Editing a nanobody against the bacterial nuclease RuvC

RuvC is a bacterial endonuclease that cuts Holliday junctions during DNA recombination. The site on it combined a helical face, a neighboring strand edge and several loops.

The target sequence was: MALDLSLNSTGYAVLDWDSTLNKATVIELGHIDNKKQGRMKWSHGQKLTRIESIINCVIENHNVHTVVREKGVTRFNRATQVIFRVVGVTDLLIWKQLEVTVNEIGITEAKKLITGNGKAEKTEVAAKVQDFLTESVEFAVDDESDAVAVGVAYCLKLEGENKLNG

The starting nanobody, 119 residues long, was: QVQLVESGGGLVQPGGSLRLSCAASGSISYILGMGWYRQAPGEQRESVASMLTNGIPLYADSVKGRFTISRDNAKNTVALQMNSLKPEDTAVYYCHAEVGYLRRSREYWGQGTQVTVSS

A model of the two together, with the target as the first chain:
Amino acid sequence: MALDLSLNSTGYAVLDWDSTLNKATVIELGHIDNKKQGRMKWSHGQKLTRIESIINCVIENHNVHTVVREKGVTRFNRATQVIFRVVGVTDLLIWKQLEVTVNEIGITEAKKLITGNGKAEKTEVAAKVQDFLTESVEFAVDDESDAVAVGVAYCLKLEGENKLNG
Amino acid sequence: QVQLVESGGGLVQPGGSLRLSCAASGSISYILGMGWYRQAPGEQRESVASMLTNGIPLYADSVKGRFTISRDNAKNTVALQMNSLKPEDTAVYYCHAEVGYLRRSREYWGQGTQVTVSS
Repeated sequence: MALDLSLNSTGYAVLDWDSTLNKATVIELGHIDNKKQGRMKWSHGQKLTRIESIINCVIENHNVHTVVREKGVTRFNRATQVIFRVVGVTDLLIWKQLEVTVNEIGITEAKKLITGNGKAEKTEVAAKVQDFLTESVEFAVDDESDAVAVGVAYCLKLEGENKLNG
Repeated sequence: QVQLVESGGGLVQPGGSLRLSCAASGSISYILGMGWYRQAPGEQRESVASMLTNGIPLYADSVKGRFTISRDNAKNTVALQMNSLKPEDTAVYYCHAEVGYLRRSREYWGQGTQVTVSS
């Protein structure tokens, strides 16, 4: 399972990687919309609860072995602090349900693995990631394509490490 | 395809009660969450209540303590008990579901049921 963590729009993808084809089959793809809708504003606790519930439900309905997320930025600002709260909740959930540590990949590394350019635009990444899928998929939002990109890039990184051993 | 069918709307006096019900049917793999939204004339649609798969309800502040959401997972049904209704609760109420799929999760909306709170 691959995650693009955000308090307001977490993307998630369940991928089945075929190392022979160097392609993923997208088993499930979605995003968690916690944005303000009309006069309603969810607290951080309510938003985190919703993220935990949805990710747990996805895990329970699939055979997930490995989880990867985008590596967090180390700058100490409000946006970074909020993302690490989501990281903490999801790390705890993944350990409790699967007894595994969540893997990480940096966004620059992910872009380079998919497009050959670590500074590629999101639209280029979304287009090029399709080359690594067994069937093309439609992305509803950038967070979905970002999650798929994280997962595909991580699998490509692992394939590269295996070839060096071989 | 998933279909959501609402029922239980109507006209009530201020302080009255209504119970909305919604049933999901069709090709459902699994439900990620179900809930209720409302839209008053000239306003944007807003979330009212949501029921998570872990059984935790979420409520808008404007309805907390007056409305109660409940869910029957076996029947893919969600209900909204609305008590102490006010004229500002007048709106079309929409059932909403998030459904997991083999390829991607999808959102589904009911057609809406009118709730009118007036003397």

Numbering runs sequentially along each chain, with no antibody scheme. All structures here were modeled, so every effect on binding is a prediction and none is a measurement.

Initially, the binder's CDR1 and CDR2 lay against the target helix that includes T49 to N61, while CDR3 made backbone hydrogen bonds to the strand at target I27 and L29. Each round edited the baseline, meaning the best design so far.

Round 1 made the CDR1 edit Y30N, which was predicted to bind worse. The tyrosine had hydrogen-bonded to target E28 and H62 and rested against E28, C57 and N61. Asparagine kept no stable contact, probably because it was too short to span the gap.

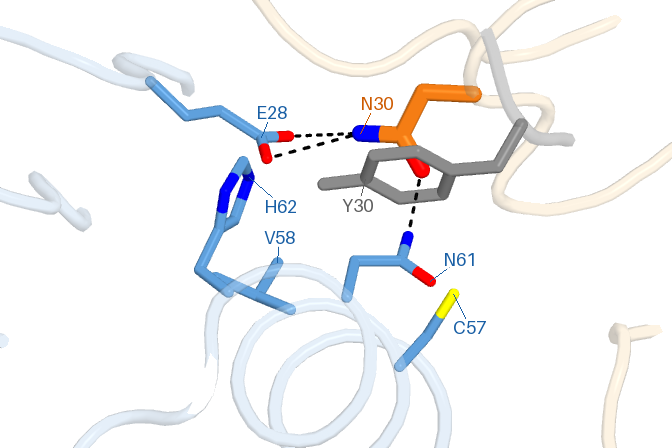
Y30N near target E28, C57, N61 and H62, with the old side chain gray, the new one orange and target residues blue. These views use one predicted model apiece and draw its polar contacts as dashes; some don't hold up in repeat predictions, and the text doesn't count them.

In round 2, T53A in CDR2 was predicted to boost binding. Threonine had hydrogen-bonded to target S53 and touched C57. Alanine kept the C57 contact and bonded to S53 through backbone, while binder N54 gained a backbone hydrogen bond and packing with S53. A smaller side chain may have let the loop settle closer. This became the baseline.

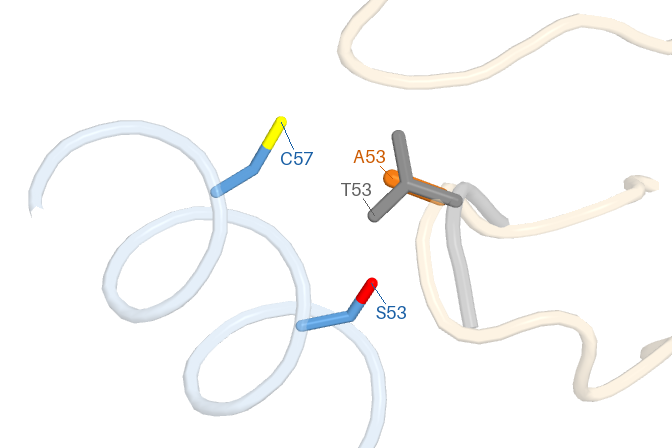
T53A beside target S53 and C57.

Y30W, in round 3, was predicted to bind far more weakly. Tryptophan lay against target E28, N61 and H62, but lost the tyrosine's hydrogen bonds and its contact with C57. Aromatic bulk alone apparently could not replace a ring tipped with a hydroxyl.

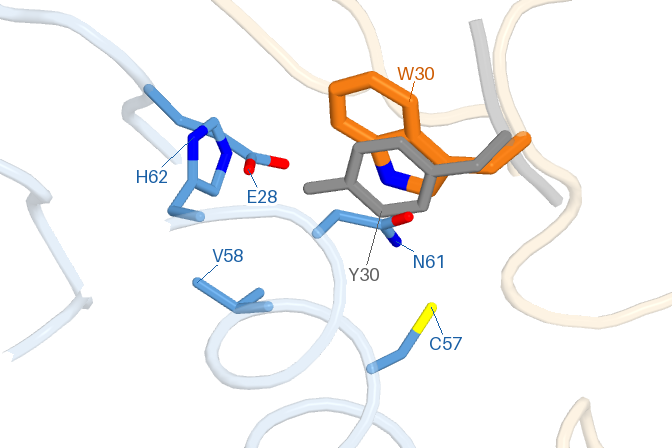
Y30W among target E28, C57, V58, N61 and H62.

Round 4 tried L32F in CDR1, and predicted binding was about the same. Leucine had packed against target I54 and C57, and phenylalanine also reached V58. This hydrophobic patch accepted the ring without an evident gain, so the baseline stayed.

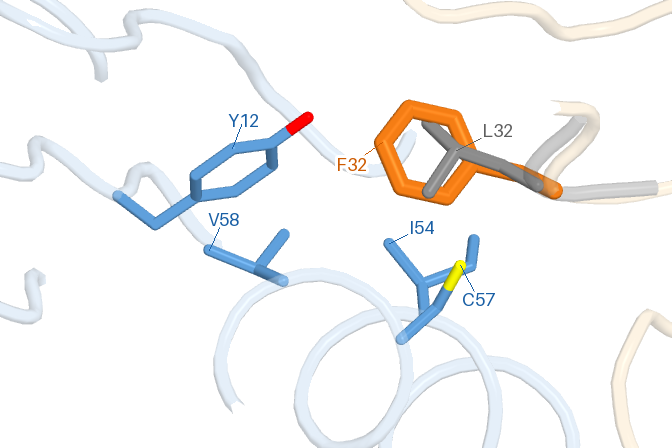
L32F with target Y12, I54, C57 and V58.

Round 5 paired G100F and R103F in CDR3, and together they were computed to be unfavorable. Glycine had only grazed target E28, whereas F100 contacted Y12, E28, C57 and V58. F103 lost the arginine's salt bridge to target E135 and its backbone bond to I27. Binder Y30 also lost its hydrogen bonds, and binder L32 left target I54. Crowding of CDR1 was plausible, but neither edit could be blamed individually.

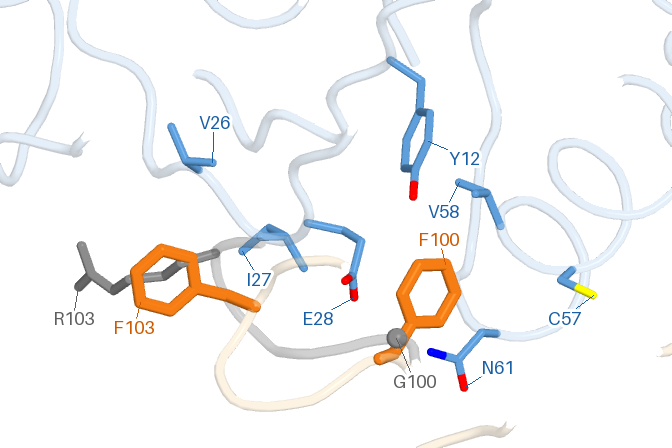
G100F and R103F with target Y12, I27, E28, C57 and neighbors.

The CDR2 edit Y59F in round 6 left predicted binding essentially unchanged. Both residues made a backbone hydrogen bond to target Q46, so the tyrosine hydroxyl appeared dispensable.

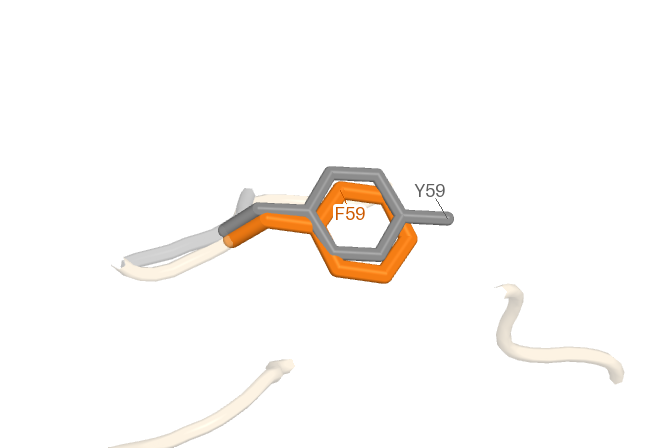
Y59F, with no target residue near enough to draw.

Round 7 combined R103H and S105R in CDR3, with no clear change in predicted binding. Histidine kept the backbone bonds to target I27 and L29 but gave up the E135 salt bridge. R105 retained the backbone pairing with L29 and traded the serine's hydrogen bonds to target Y12 and E28 for one to the H31 backbone.

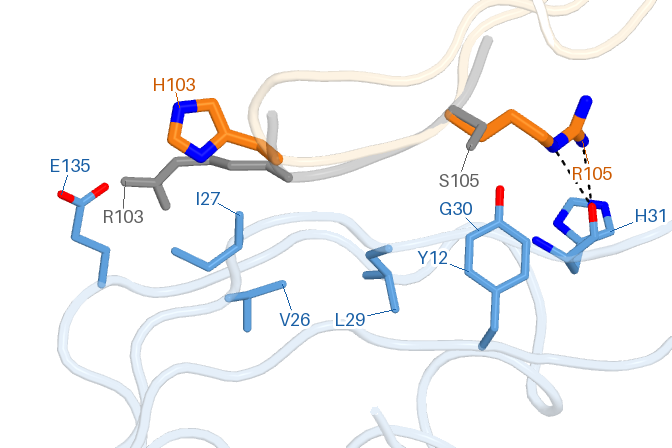
R103H and S105R near target Y12, I27, L29, H31 and E135.

S105R alone, in round 8, was predicted to diminish binding. It made the same trade, and the bond to target H31 apparently did not repay the loss of those to Y12 and E28. This suggested that H103 had offset the cost in the previous round, though the contacts did not show how.

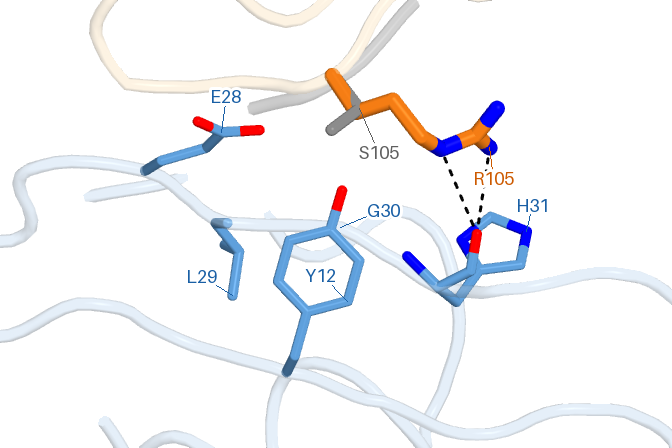
S105R with target Y12, E28, L29 and H31.

Round 9 introduced L52A in CDR2, which was predicted to bind much worse. Leucine had nestled against target T49, R50 and S53, whereas alanine only brushed S53. Binder L58 also lost contact with target W42. Small gains at binder Y30 and N54 did not compensate, probably because a well-filled space on the helix had been emptied.

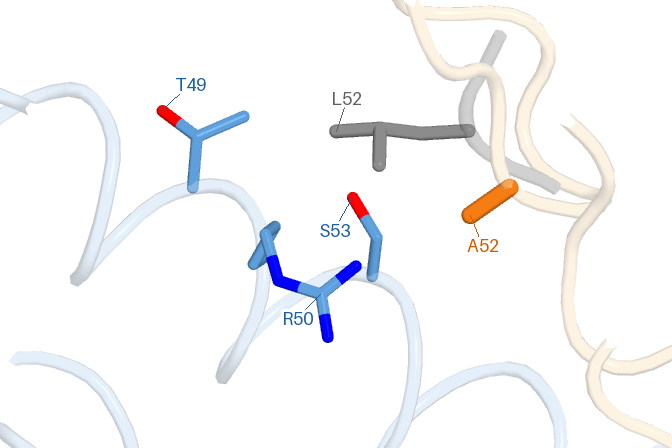
L52A facing target T49, R50 and S53.

In round 10, the CDR2 edit L58Y was computed to be unfavorable. Leucine had packed against target W42, Q46 and R50. Tyrosine added T49 and hydrogen bonds to the Q46 and R50 backbone, but left W42. Binder S47 lost W42 too, and binder I56 lost T49. Despite some new CDR3 contacts, the larger ring seemed to disrupt more useful packing than it supplied.

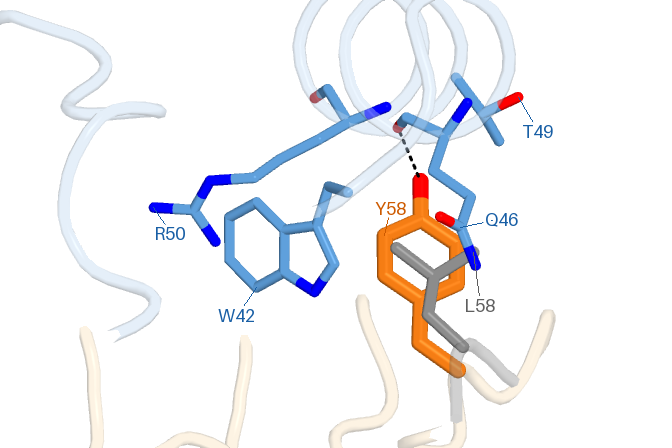
L58Y with target W42, Q46, T49 and R50.

With G100V in round 11, the nanobody was predicted to bind more tightly. Valine packed against target E28, which glycine had scarcely reached. Binder Y30 gained packing on E28 and binder R103 on I27, while binder S105 bonded to the H31 backbone. Hydrogen bonds to target H62 and Y12 were lost. A compact branched residue may have filled a gap and stiffened CDR3. The new baseline carried T53A and G100V.

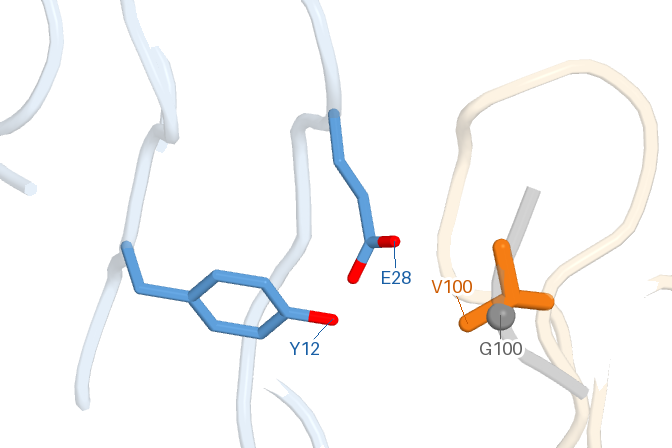
G100V near target Y12 and E28.

Round 12 tested S105K, which was computed to be roughly neutral. Lysine preserved the serine's bonds to the backbone of target L29 and H31 and laid its long chain against Y12 and H31. Binder Y30 lost its packing on target E28, perhaps canceling the gain.

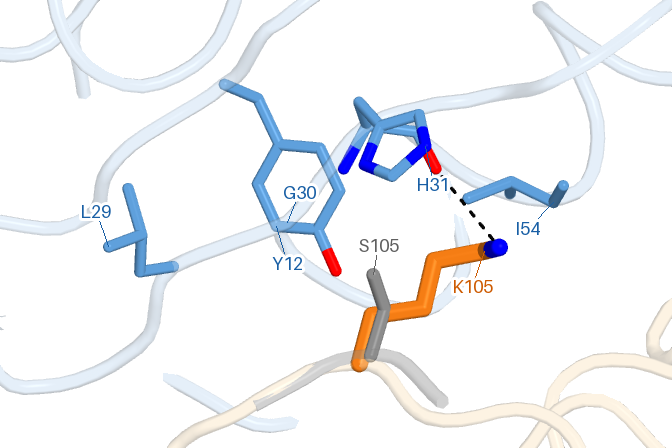
S105K alongside target Y12, L29, H31 and I54.

Y59R and S105R together, in round 13, were predicted to bind more weakly. R59 kept the backbone bond to target Q46. R105 kept the strand bonds and leaned on H31, without the lysine's contact with Y12, and binder Y30 again lost packing on E28. The result echoed round 8, although a cost from Y59R could not be excluded.

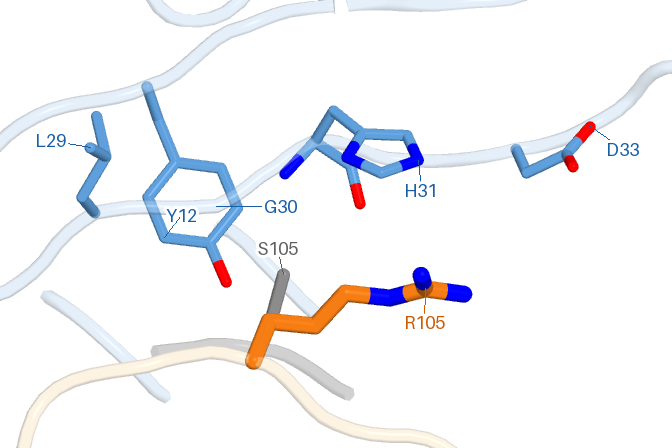
S105R near target Y12, L29, H31 and D33.

Round 14 brought L32F and S105K together, and the pair was predicted to bind better. F32 covered target I54, C57 and V58, while K105 kept its strand bonds and packed against Y12, H31 and now I54. Binder A53 lost its contacts, and binder N54 its backbone bond to target S53. Each edit had been neutral alone, L32F on an earlier baseline, so they may have cooperated by closing around target I54. Both joined the baseline.

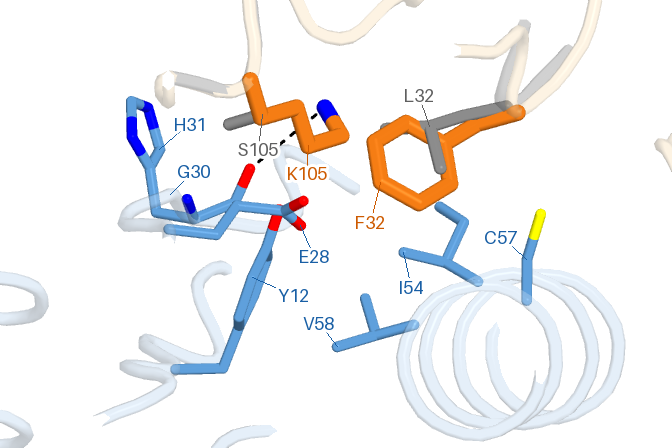
L32F and S105K with target Y12, H31, I54, C57 and V58.

In round 15, Y59F with R103Y made little difference to predicted binding. F59 retained the bond to target Q46. Y103 gave up the arginine's contacts with target V26, I27 and E135, but kept the L29 backbone pairing, packed on L29 and V137, and bonded to the E138 backbone. Binder K105 lost its packing on H31. New contacts seemed to balance the old.

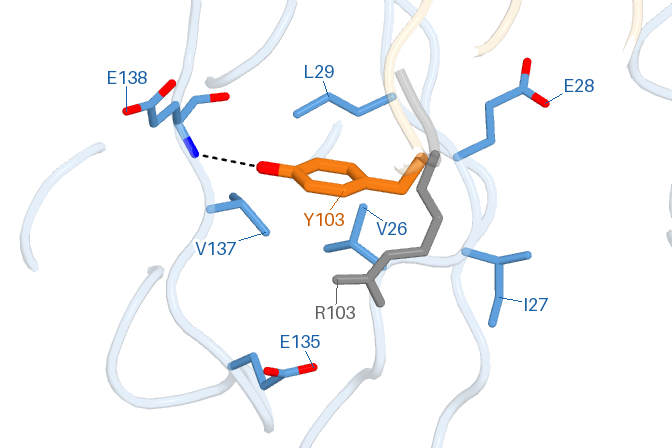
R103Y among target V26, I27, L29, E135, V137 and E138.

Round 16 combined Y30W and L58I, which were predicted to diminish binding. Tryptophan again lacked the hydrogen bond to target E28 and the C57 contact. Isoleucine held target Q46 and R50 but lost W42, as did binder S47, and binder Y59 lost its bond to Q46. Y30W had been costly alone, so the share due to L58I remained unclear.

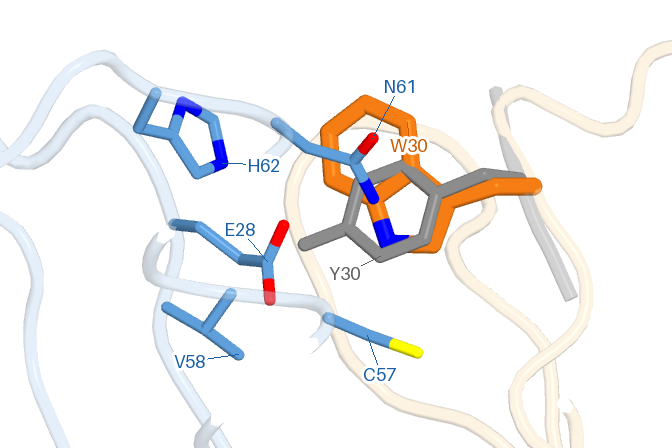
Y30W with target E28, C57, N61 and H62.

For Y59M in round 17, predicted binding stayed about level. The backbone bond to target Q46 gave way to a glancing contact, suggesting that even this bond mattered little.

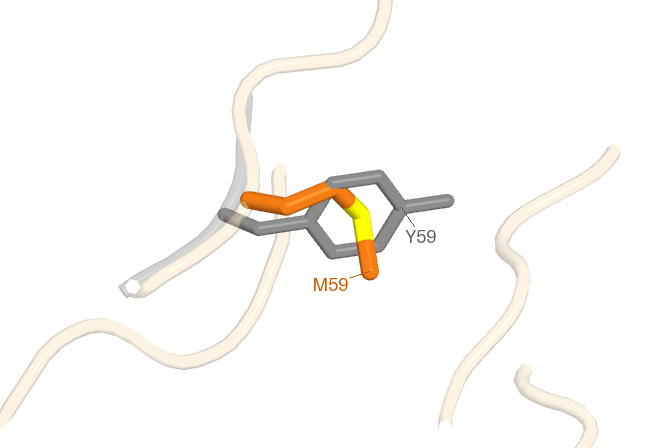
Y59M, with no target residue close enough to be shown.

The best design was the round 14 baseline, carrying L32F, T53A, G100V and S105K. It was predicted to bind far better than the start, with a confidently modeled interface.

Its sequence was: QVQLVESGGGLVQPGGSLRLSCAASGSISYIFGMGWYRQAPGEQRESVASMLANGIPLYADSVKGRFTISRDNAKNTVALQMNSLKPEDTAVYYCHAEVVYLRRKREYWGQGTQVTVSS

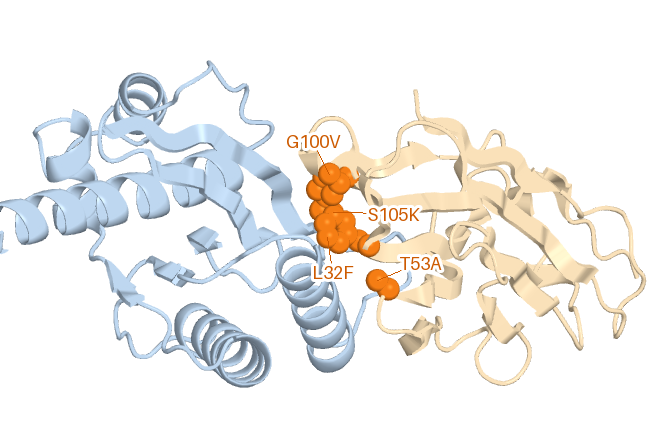
The final complex, with the target pale blue, the binder pale orange and the changed side chains as orange spheres.

On the helical face, the predictions favored tyrosine at binder position 30, bonding to target E28 and packing on C57 and N61. They favored leucine at binder 52 against target T49, R50 and S53, and at binder 58 against W42, Q46 and R50. Alanine was preferred to threonine at binder 53, while position 59 was tolerant.

Along the strand, the predictions favored keeping CDR3's backbone pairing with target L29, with a compact valine at binder 100 against E28. Phenylalanine at binder 32 and lysine at 105 helped as a pair around target I54. Binder R103 could be replaced in some combinations, and the salt bridges from binder E98 to target R50 and binder R104 to target E144 were retained but never tested.

The changes to avoid, by these predictions, were asparagine or tryptophan at binder 30, alanine at 52, tyrosine at 58, arginine alone at 105, and phenylalanines at 100 and 103 together. Added contacts tended to help when the existing packing on the helix largely survived.